Researcher: The target is YisR, a putative helix-turn-helix transcriptional regulator from Eubacteriales, or possibly one domain of it. The site spans strands, loops and helices, mixing hydrophobic and charged side chains.

Target sequence: MNKDCCCQIPCNSLPMVGETDFGLALKPYVHCDRIADYHVLIYLLKGEMEIIEEGVTYLLTPGTLFFLKSGLHHWGEKPFKANTAWYYIHFYTNEIGSNMQPLELRDSITYNKSLSLDQFRYYITLPKILHLPIGNNLETDLEKLIGLFHDSKQTSLVRMNLSLWNILLNCFELGQGKSENAKEDSRTKEMINYLEHNYTRNFTSTELEEVMGLTYKYVGTFFKENTGMTIKEYQLMLRIGRSVKLLCETDMPIAEIAAQTGFYDSFYFSKIFKREKGISPRKFRNTYIPKI

Starting minibinder: GSLREELREGLEEVRKKVEESDKFSEKFKKKMRELIEELFGFIEKEEFSDKEKKRLMVVVARIAALLEEKMGNKFDGVIKLMFDFVAEVLS

Co-folded model of the target and the binder:
């Protein structure tokens, strides 16, 4: 995929809506050739669109969110089906400066206690295409944005651009596959759900194979690729997380916490907890002071 | 039967089917109920402002999209009636 076709949006300025509306093609028509000085967001609600950008053909179906990039040549060759319905936003952004870099995780950006204008030089790259379920919140968000575009209040123009920015950020996060901190792979989601409901039990590789309908080696491979963790590491994370809550919120004895969180003896629990948290469970509890 | 009468009858069938199903979430039922109620309001109107025409198009398209997504082609006849009504209003 040619990454030059993706919209890049600077994070240190507000994008601006130029035009937006709901479209409905009661009769078939063909989109004319265009090179625009603005980006286009299209969300297809019903029907079908075929759009060509720089010779690449894109098929939009219901639930497709799609971006046309400023400065690129786009056109249609196939008429839209009758009763095709969509939302669109034409929007402008500042250019990406040579001193800008892709937006990074908070921990790698904000090592200092505050940000400064001179240091905040980031951009996001939007996905070319996203597929969303019909009836998703984006439909309502787009209708609200269109309402602001037509509203006569002074502040509505700025509120509209803020609404756009929120939509663009959500699209960026969905394209990263990290908006819910999980991969979209259904097998990975199924395994995570199993672990979240069963992490205190010891289970065999055979049990996992029966639940997943896949070999253990294959399950382990896709799980690590999609989450960055092995199954056992993920299970351990869940067990330690639960033990921290019990240590902080109850007077439960250490041995009982070990048992309730799936460790078969308290010595092993304490060793692993110290490895993961840097101090023993007993010291962790004694250092913790609940806030009122 | 006039177009509006046929559409009203078709939408009542859709509403009944959606509400009585145990396959749909309450969130989906609420969304569909609200859209159908809004369309019933339009069916009763004789004259439409430009704003109302745009809202009608949105409501019809959203109902049609939900029906196609969740019910396949079962209500294609009602969808046709909805767009025929839009075409009539816009003419």

Modeller: All structures and outcomes here are computed, not measured. Swapped residues are always the binder's, and the partners they touch are the target's.

Researcher: What about serine in place of Arg55 and arginine in place of Glu69? Arg55 forms a salt bridge with Glu143, and Glu69 rests against Ile134.

Modeller: Predicted binding is much weaker. The pose shifts, and although Arg69 keeps Ile134 and pairs with Glu139, Ser55 has no steady partner. Losing the Glu143 bridge may contribute.

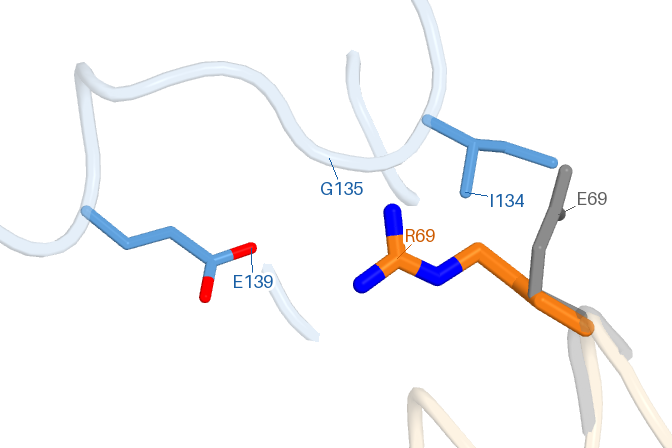
Arginine in place of Glu69 near Ile134, Gly135 and Glu139, with the old side chain gray, the new orange and target residues blue. Here and below, any dashes link polar atoms that lie close in one sampled model; the text counts only contacts that most of the models share.

Researcher: And methionine in place of Arg62, which bridges to Glu139 and Glu143, with isoleucine in place of Leu90, which grazes Leu26?

Modeller: Predicted affinity is about unchanged, so the start remains the running best. Met62 lies against Leu45 and Glu139, while Ile90 makes no lasting contact. The new packing may offset the lost salt bridges.

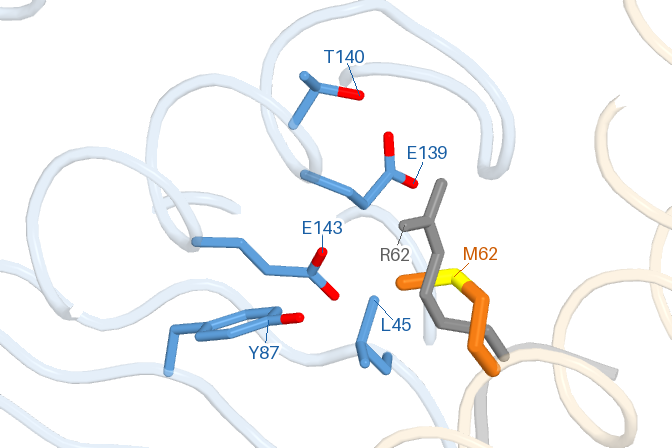
Methionine in place of Arg62, near Leu45, Glu139 and Glu143.

Researcher: Take isoleucine in place of both Val58 and Glu68. The valine touches Phe22 and Glu143, and the glutamate pairs with Lys46.

Modeller: This is computed to be very unfavorable, with no reliable pose. Removing the charge opposite Lys46 is a plausible cause, but either swap could matter.

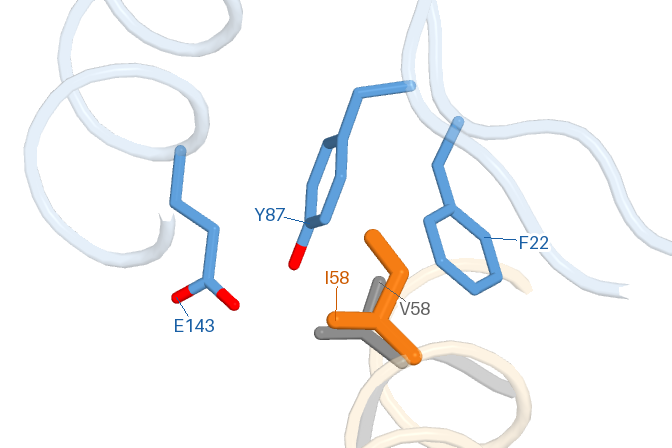
Isoleucine in place of Val58, overlaid on the earlier pose near Phe22, Tyr87 and Glu143.

Researcher: How about asparagine in place of Arg55, Glu143's partner, and serine in place of Leu66, which sits against Ile134?

Modeller: Predicted affinity falls. Asn55 finds no steady partner, Ser66 only brushes Ile134, and the binder's Arg62 also loses Glu143. The shorter, polar side chains probably give up both charge pairing and hydrophobic cover.

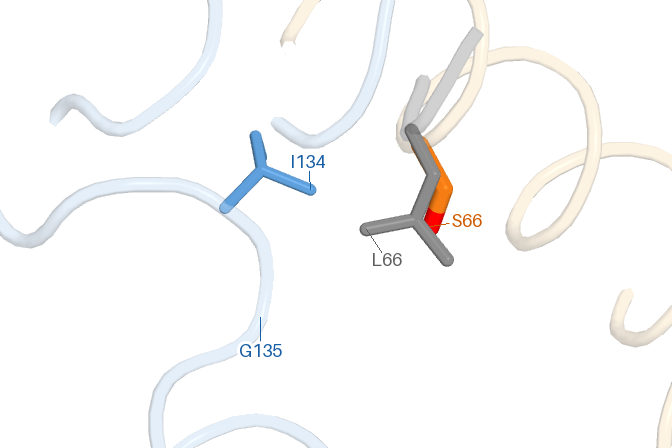
Serine in place of Leu66, near Ile134 and Gly135.

Researcher: Suppose we have isoleucine in place of Met57, which lies across Phe22 and Leu24, and glutamine in place of Glu68, which bridges to Lys46.

Modeller: Predicted binding is far weaker, and the binder's placement is uncertain. Glutamine keeps glutamate's shape without its charge, and branched isoleucine may fit poorly where flexible methionine lies.

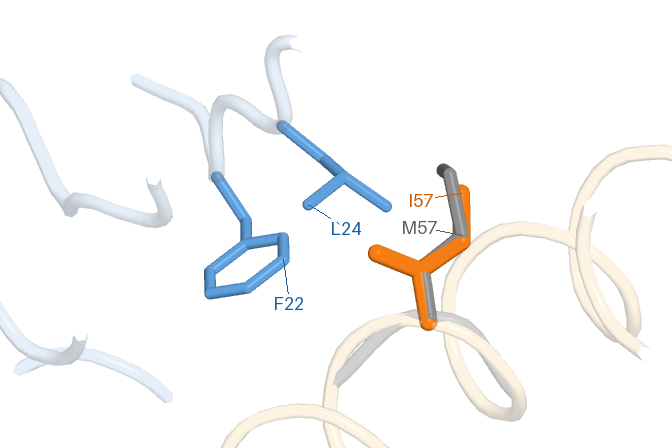
Isoleucine in place of Met57, overlaid on the earlier pose near Phe22 and Leu24.

Researcher: What of tyrosine in place of Glu68, opposite Lys46, with asparagine in place of Leu90, at the edge of Leu26?

Modeller: Predicted affinity falls sharply, and no dependable pose emerges. Since Leu90 contributes little contact, suspicion rests on the missing Lys46 salt bridge.

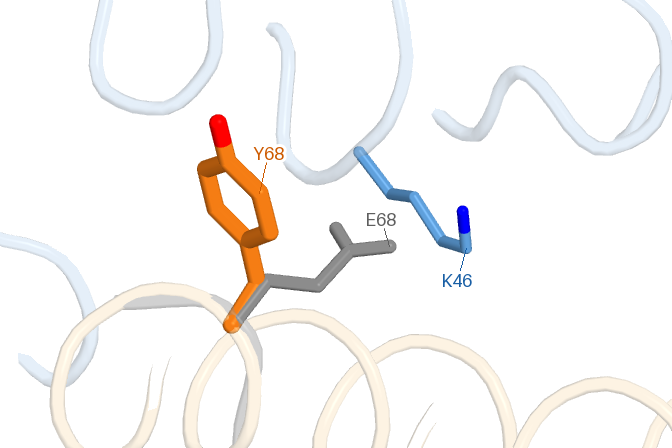
Tyrosine in place of Glu68, overlaid on the earlier pose near Lys46.

Researcher: Consider glutamine in place of Lys54, which pairs with Asp21, and leucine in place of Ala64, which touches Lys46.

Modeller: The pair is computed to be strongly unfavorable, leaving the pose unresolved. Glutamine cannot form the salt bridge, and leucine may crowd Lys46.

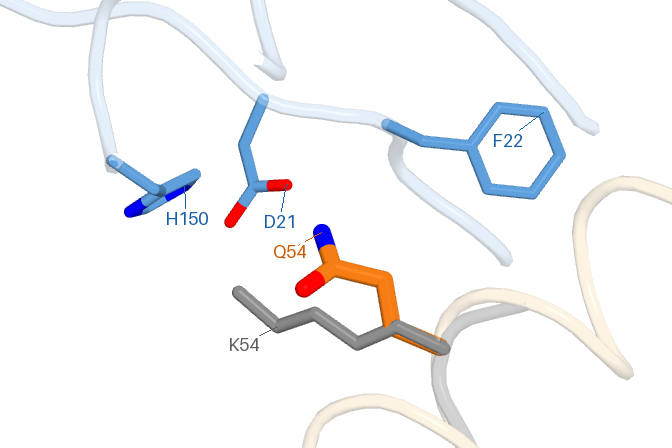
Glutamine in place of Lys54, overlaid on the earlier pose near Asp21, Phe22 and His150.

Researcher: And alanine in place of Val58 with aspartate in place of Ala61? Both old residues contact Phe22, and the valine also meets Glu143.

Modeller: Predicted binding is much weaker, without a trustworthy pose. Shrinking one hydrophobic side chain while putting a charge beside the ring probably spoils the packing around Phe22.

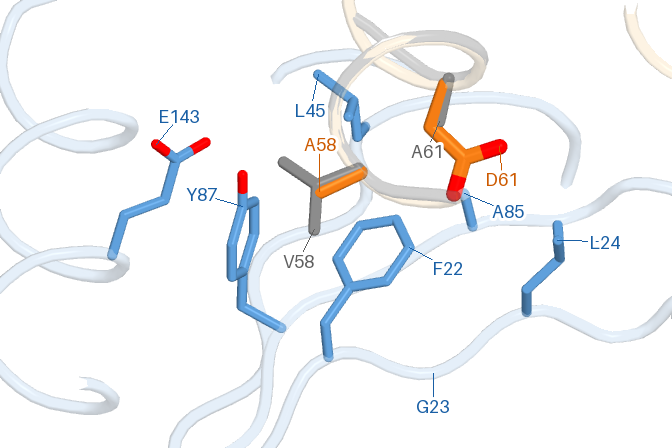
Alanine in place of Val58 and aspartate in place of Ala61, overlaid on the earlier pose near Phe22, Leu24 and Leu45.

Researcher: How does isoleucine in place of Val58, against Phe22 and Glu143, fare with lysine in place of Arg62, which bridges to Glu139 and Glu143?

Modeller: Predicted affinity rises, and this variant becomes the running best. Ile58 keeps valine's partners, while Lys62 bridges to Glu143 and lies along Leu45 and Glu139. Fuller packing with a retained charge may explain the gain, though neither swap is isolated. It also suggests that losing Glu68 was the trouble in the earlier Ile58 variant.

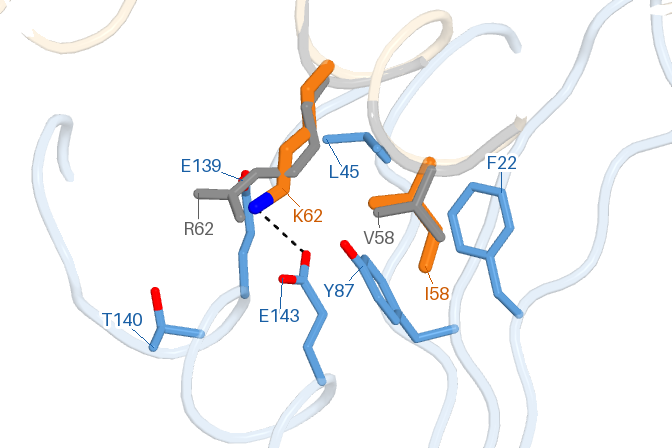
Isoleucine in place of Val58 and lysine in place of Arg62, near Phe22, Leu45, Glu139 and Glu143.

Researcher: From there, what about proline in place of Ala65, which touches Leu45, and methionine in place of Ala87, which skims Leu26?

Modeller: Predicted affinity drops steeply. Met87 reaches Leu26, but Pro65 trades Leu45 for Lys46, and the binder's Ile58, Lys62 and Phe83 each lose a contact. Proline lacks a backbone hydrogen-bond donor and likely distorts the binder's third helix.

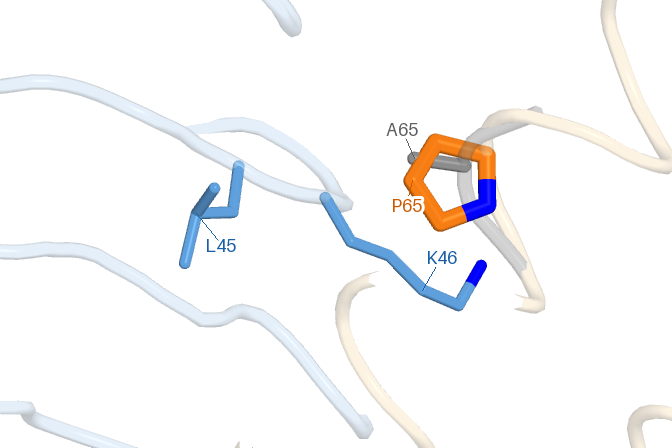
Proline in place of Ala65, near Leu45 and Lys46.

Researcher: Take lysine in place of Ile58, against Phe22 and Glu143, and leucine in place of Phe83, which covers Leu24, Lys46 and the target's Asn83.

Modeller: That is computed to be highly unfavorable. In a shifted pose, Lys58 keeps Phe22, hydrogen-bonds to Tyr87 and pairs with Glu143, whose bridge to the binder's Arg55 disappears. Leu83 exchanges Lys46 for Ala82. The new polar contacts may merely displace existing ones.

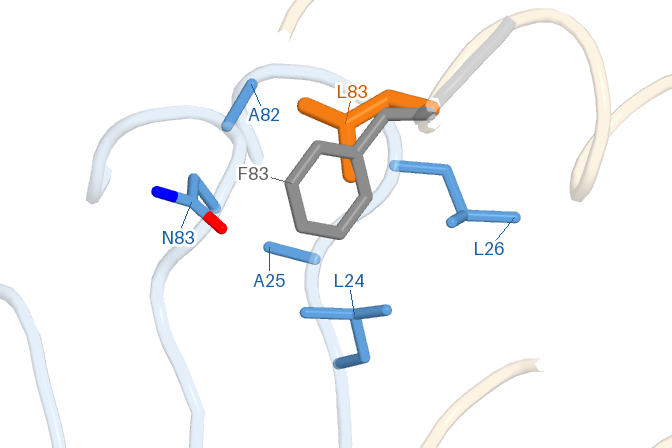
Leucine in place of Phe83 near Leu24, Ala82 and Asn83, with the old binder overlaid on the new pose.

Researcher: What if leucine in place of Phe83, over those same partners, comes with serine in place of Ala61, now lightly touching Phe22, Leu45, Lys46 and Ala85?

Modeller: Predicted binding is weaker. Ser61 sits against Phe22, but Leu83 keeps only Asn83. Leucine probably spans less of this patch than the aromatic ring, though serine may share the cost.

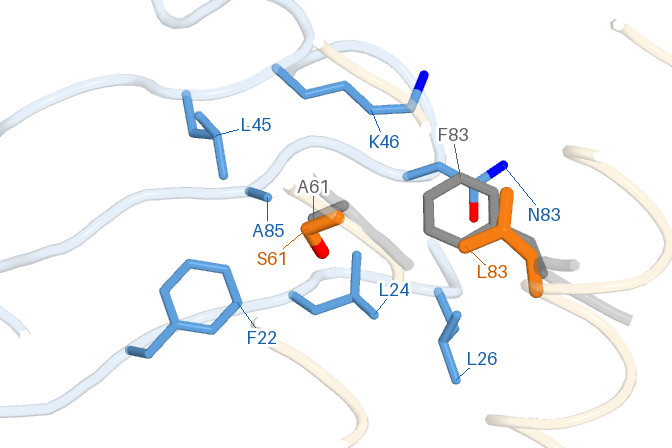
Leucine in place of Phe83 and serine in place of Ala61, near Phe22, Leu24, Lys46 and Asn83.

Researcher: And tyrosine in place of both Ala61, near Phe22 and Leu45, and Glu68, paired with Lys46?

Modeller: Predicted affinity falls a long way, and the pose is in doubt. A ring may not fit alanine's space, and the Lys46 bridge is again impossible.

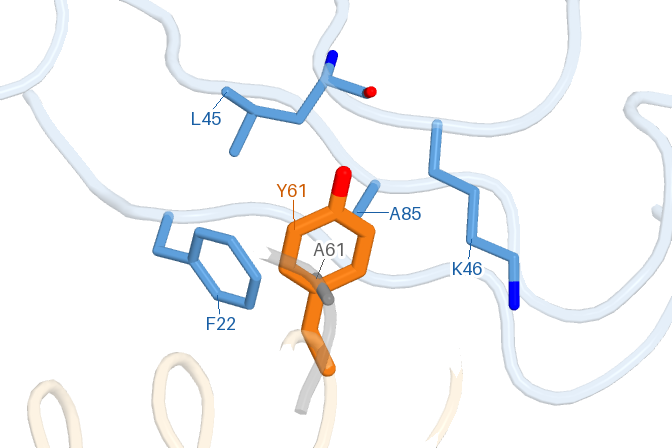
Tyrosine in place of Ala61, near Phe22, Leu45, Lys46 and Ala85.

Researcher: How about glutamate in place of Met57, over Phe22 and Leu24, with phenylalanine in place of Ala61, beside Phe22 and Leu45?

Modeller: These swaps are computed to be very unfavorable, yielding no credible pose. Charge against a hydrophobic patch and excess bulk at position 61 are both possible causes.

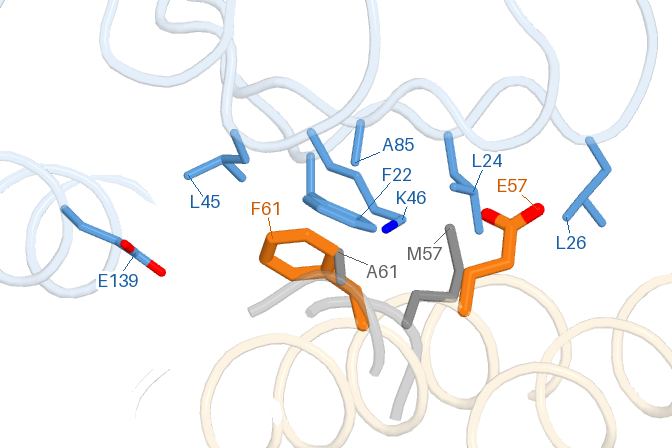
Glutamate in place of Met57 and phenylalanine in place of Ala61, near Phe22, Leu24 and Leu45.

Researcher: What about glutamine in place of both Lys31, currently without a steady partner, and Met57, over Phe22 and Leu24?

Modeller: Predicted binding is stronger, making this the running best. Gln31 hydrogen-bonds to the Gly135 backbone, Gln57 keeps methionine's partners, and the binder's Lys62 and Ala65 add packing against Glu143 and Ile134 respectively. The hydrogen bond may help, and glutamine, being unbranched and neutral, may mimic methionine, but their contributions cannot be separated.

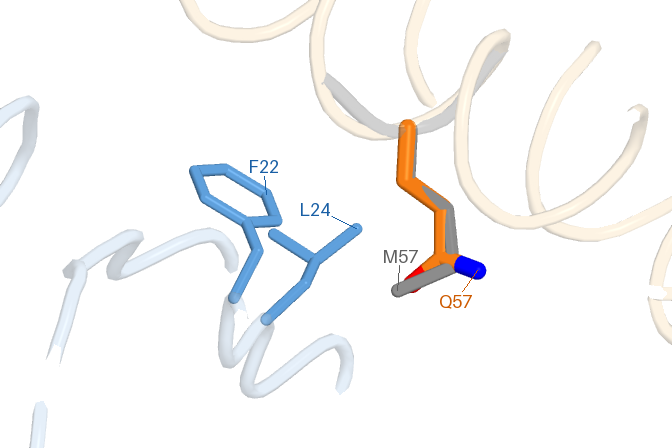
Glutamine in place of Met57 near Phe22 and Leu24, with the old binder overlaid on the new pose.

Researcher: Which design is best overall, and what does this target want?

Modeller: The best carries Gln31, Gln57, Ile58 and Lys62, with a confidently modelled interface and stronger predicted binding than the start.

Final sequence: GSLREELREGLEEVRKKVEESDKFSEKFKKQMRELIEELFGFIEKEEFSDKEKKRLQIVVAKIAALLEEKMGNKFDGVIKLMFDFVAEVLS

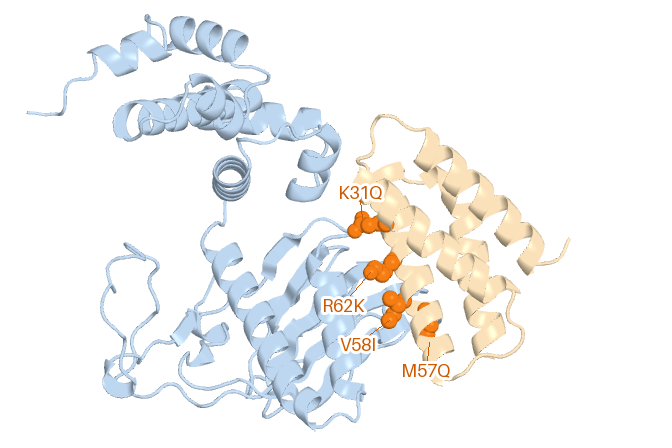
The final complex, with the target pale blue, the binder pale orange and side chains differing from the start as orange spheres.

Modeller: The binder's third helix carries most of the interface. The predictions favor charge matching along it: Lys54 for the target's Asp21, Arg55 and Lys62 for Glu143, and Glu68 for Lys46. Around the target's Phe22 and Leu24, they favor a neutral, unbranched side chain at 57, isoleucine at 58 and phenylalanine from the fourth helix at 83. Alanines suit 61, 64 and 65, while Leu66 covers the target's Ile134 and Gln31 reaches its Gly135 backbone.

They disfavor bulk or charge at 61, proline at 65, and losing Arg55, Glu68 or Phe83. Every variant pairs its swaps, so these preferences remain inferences.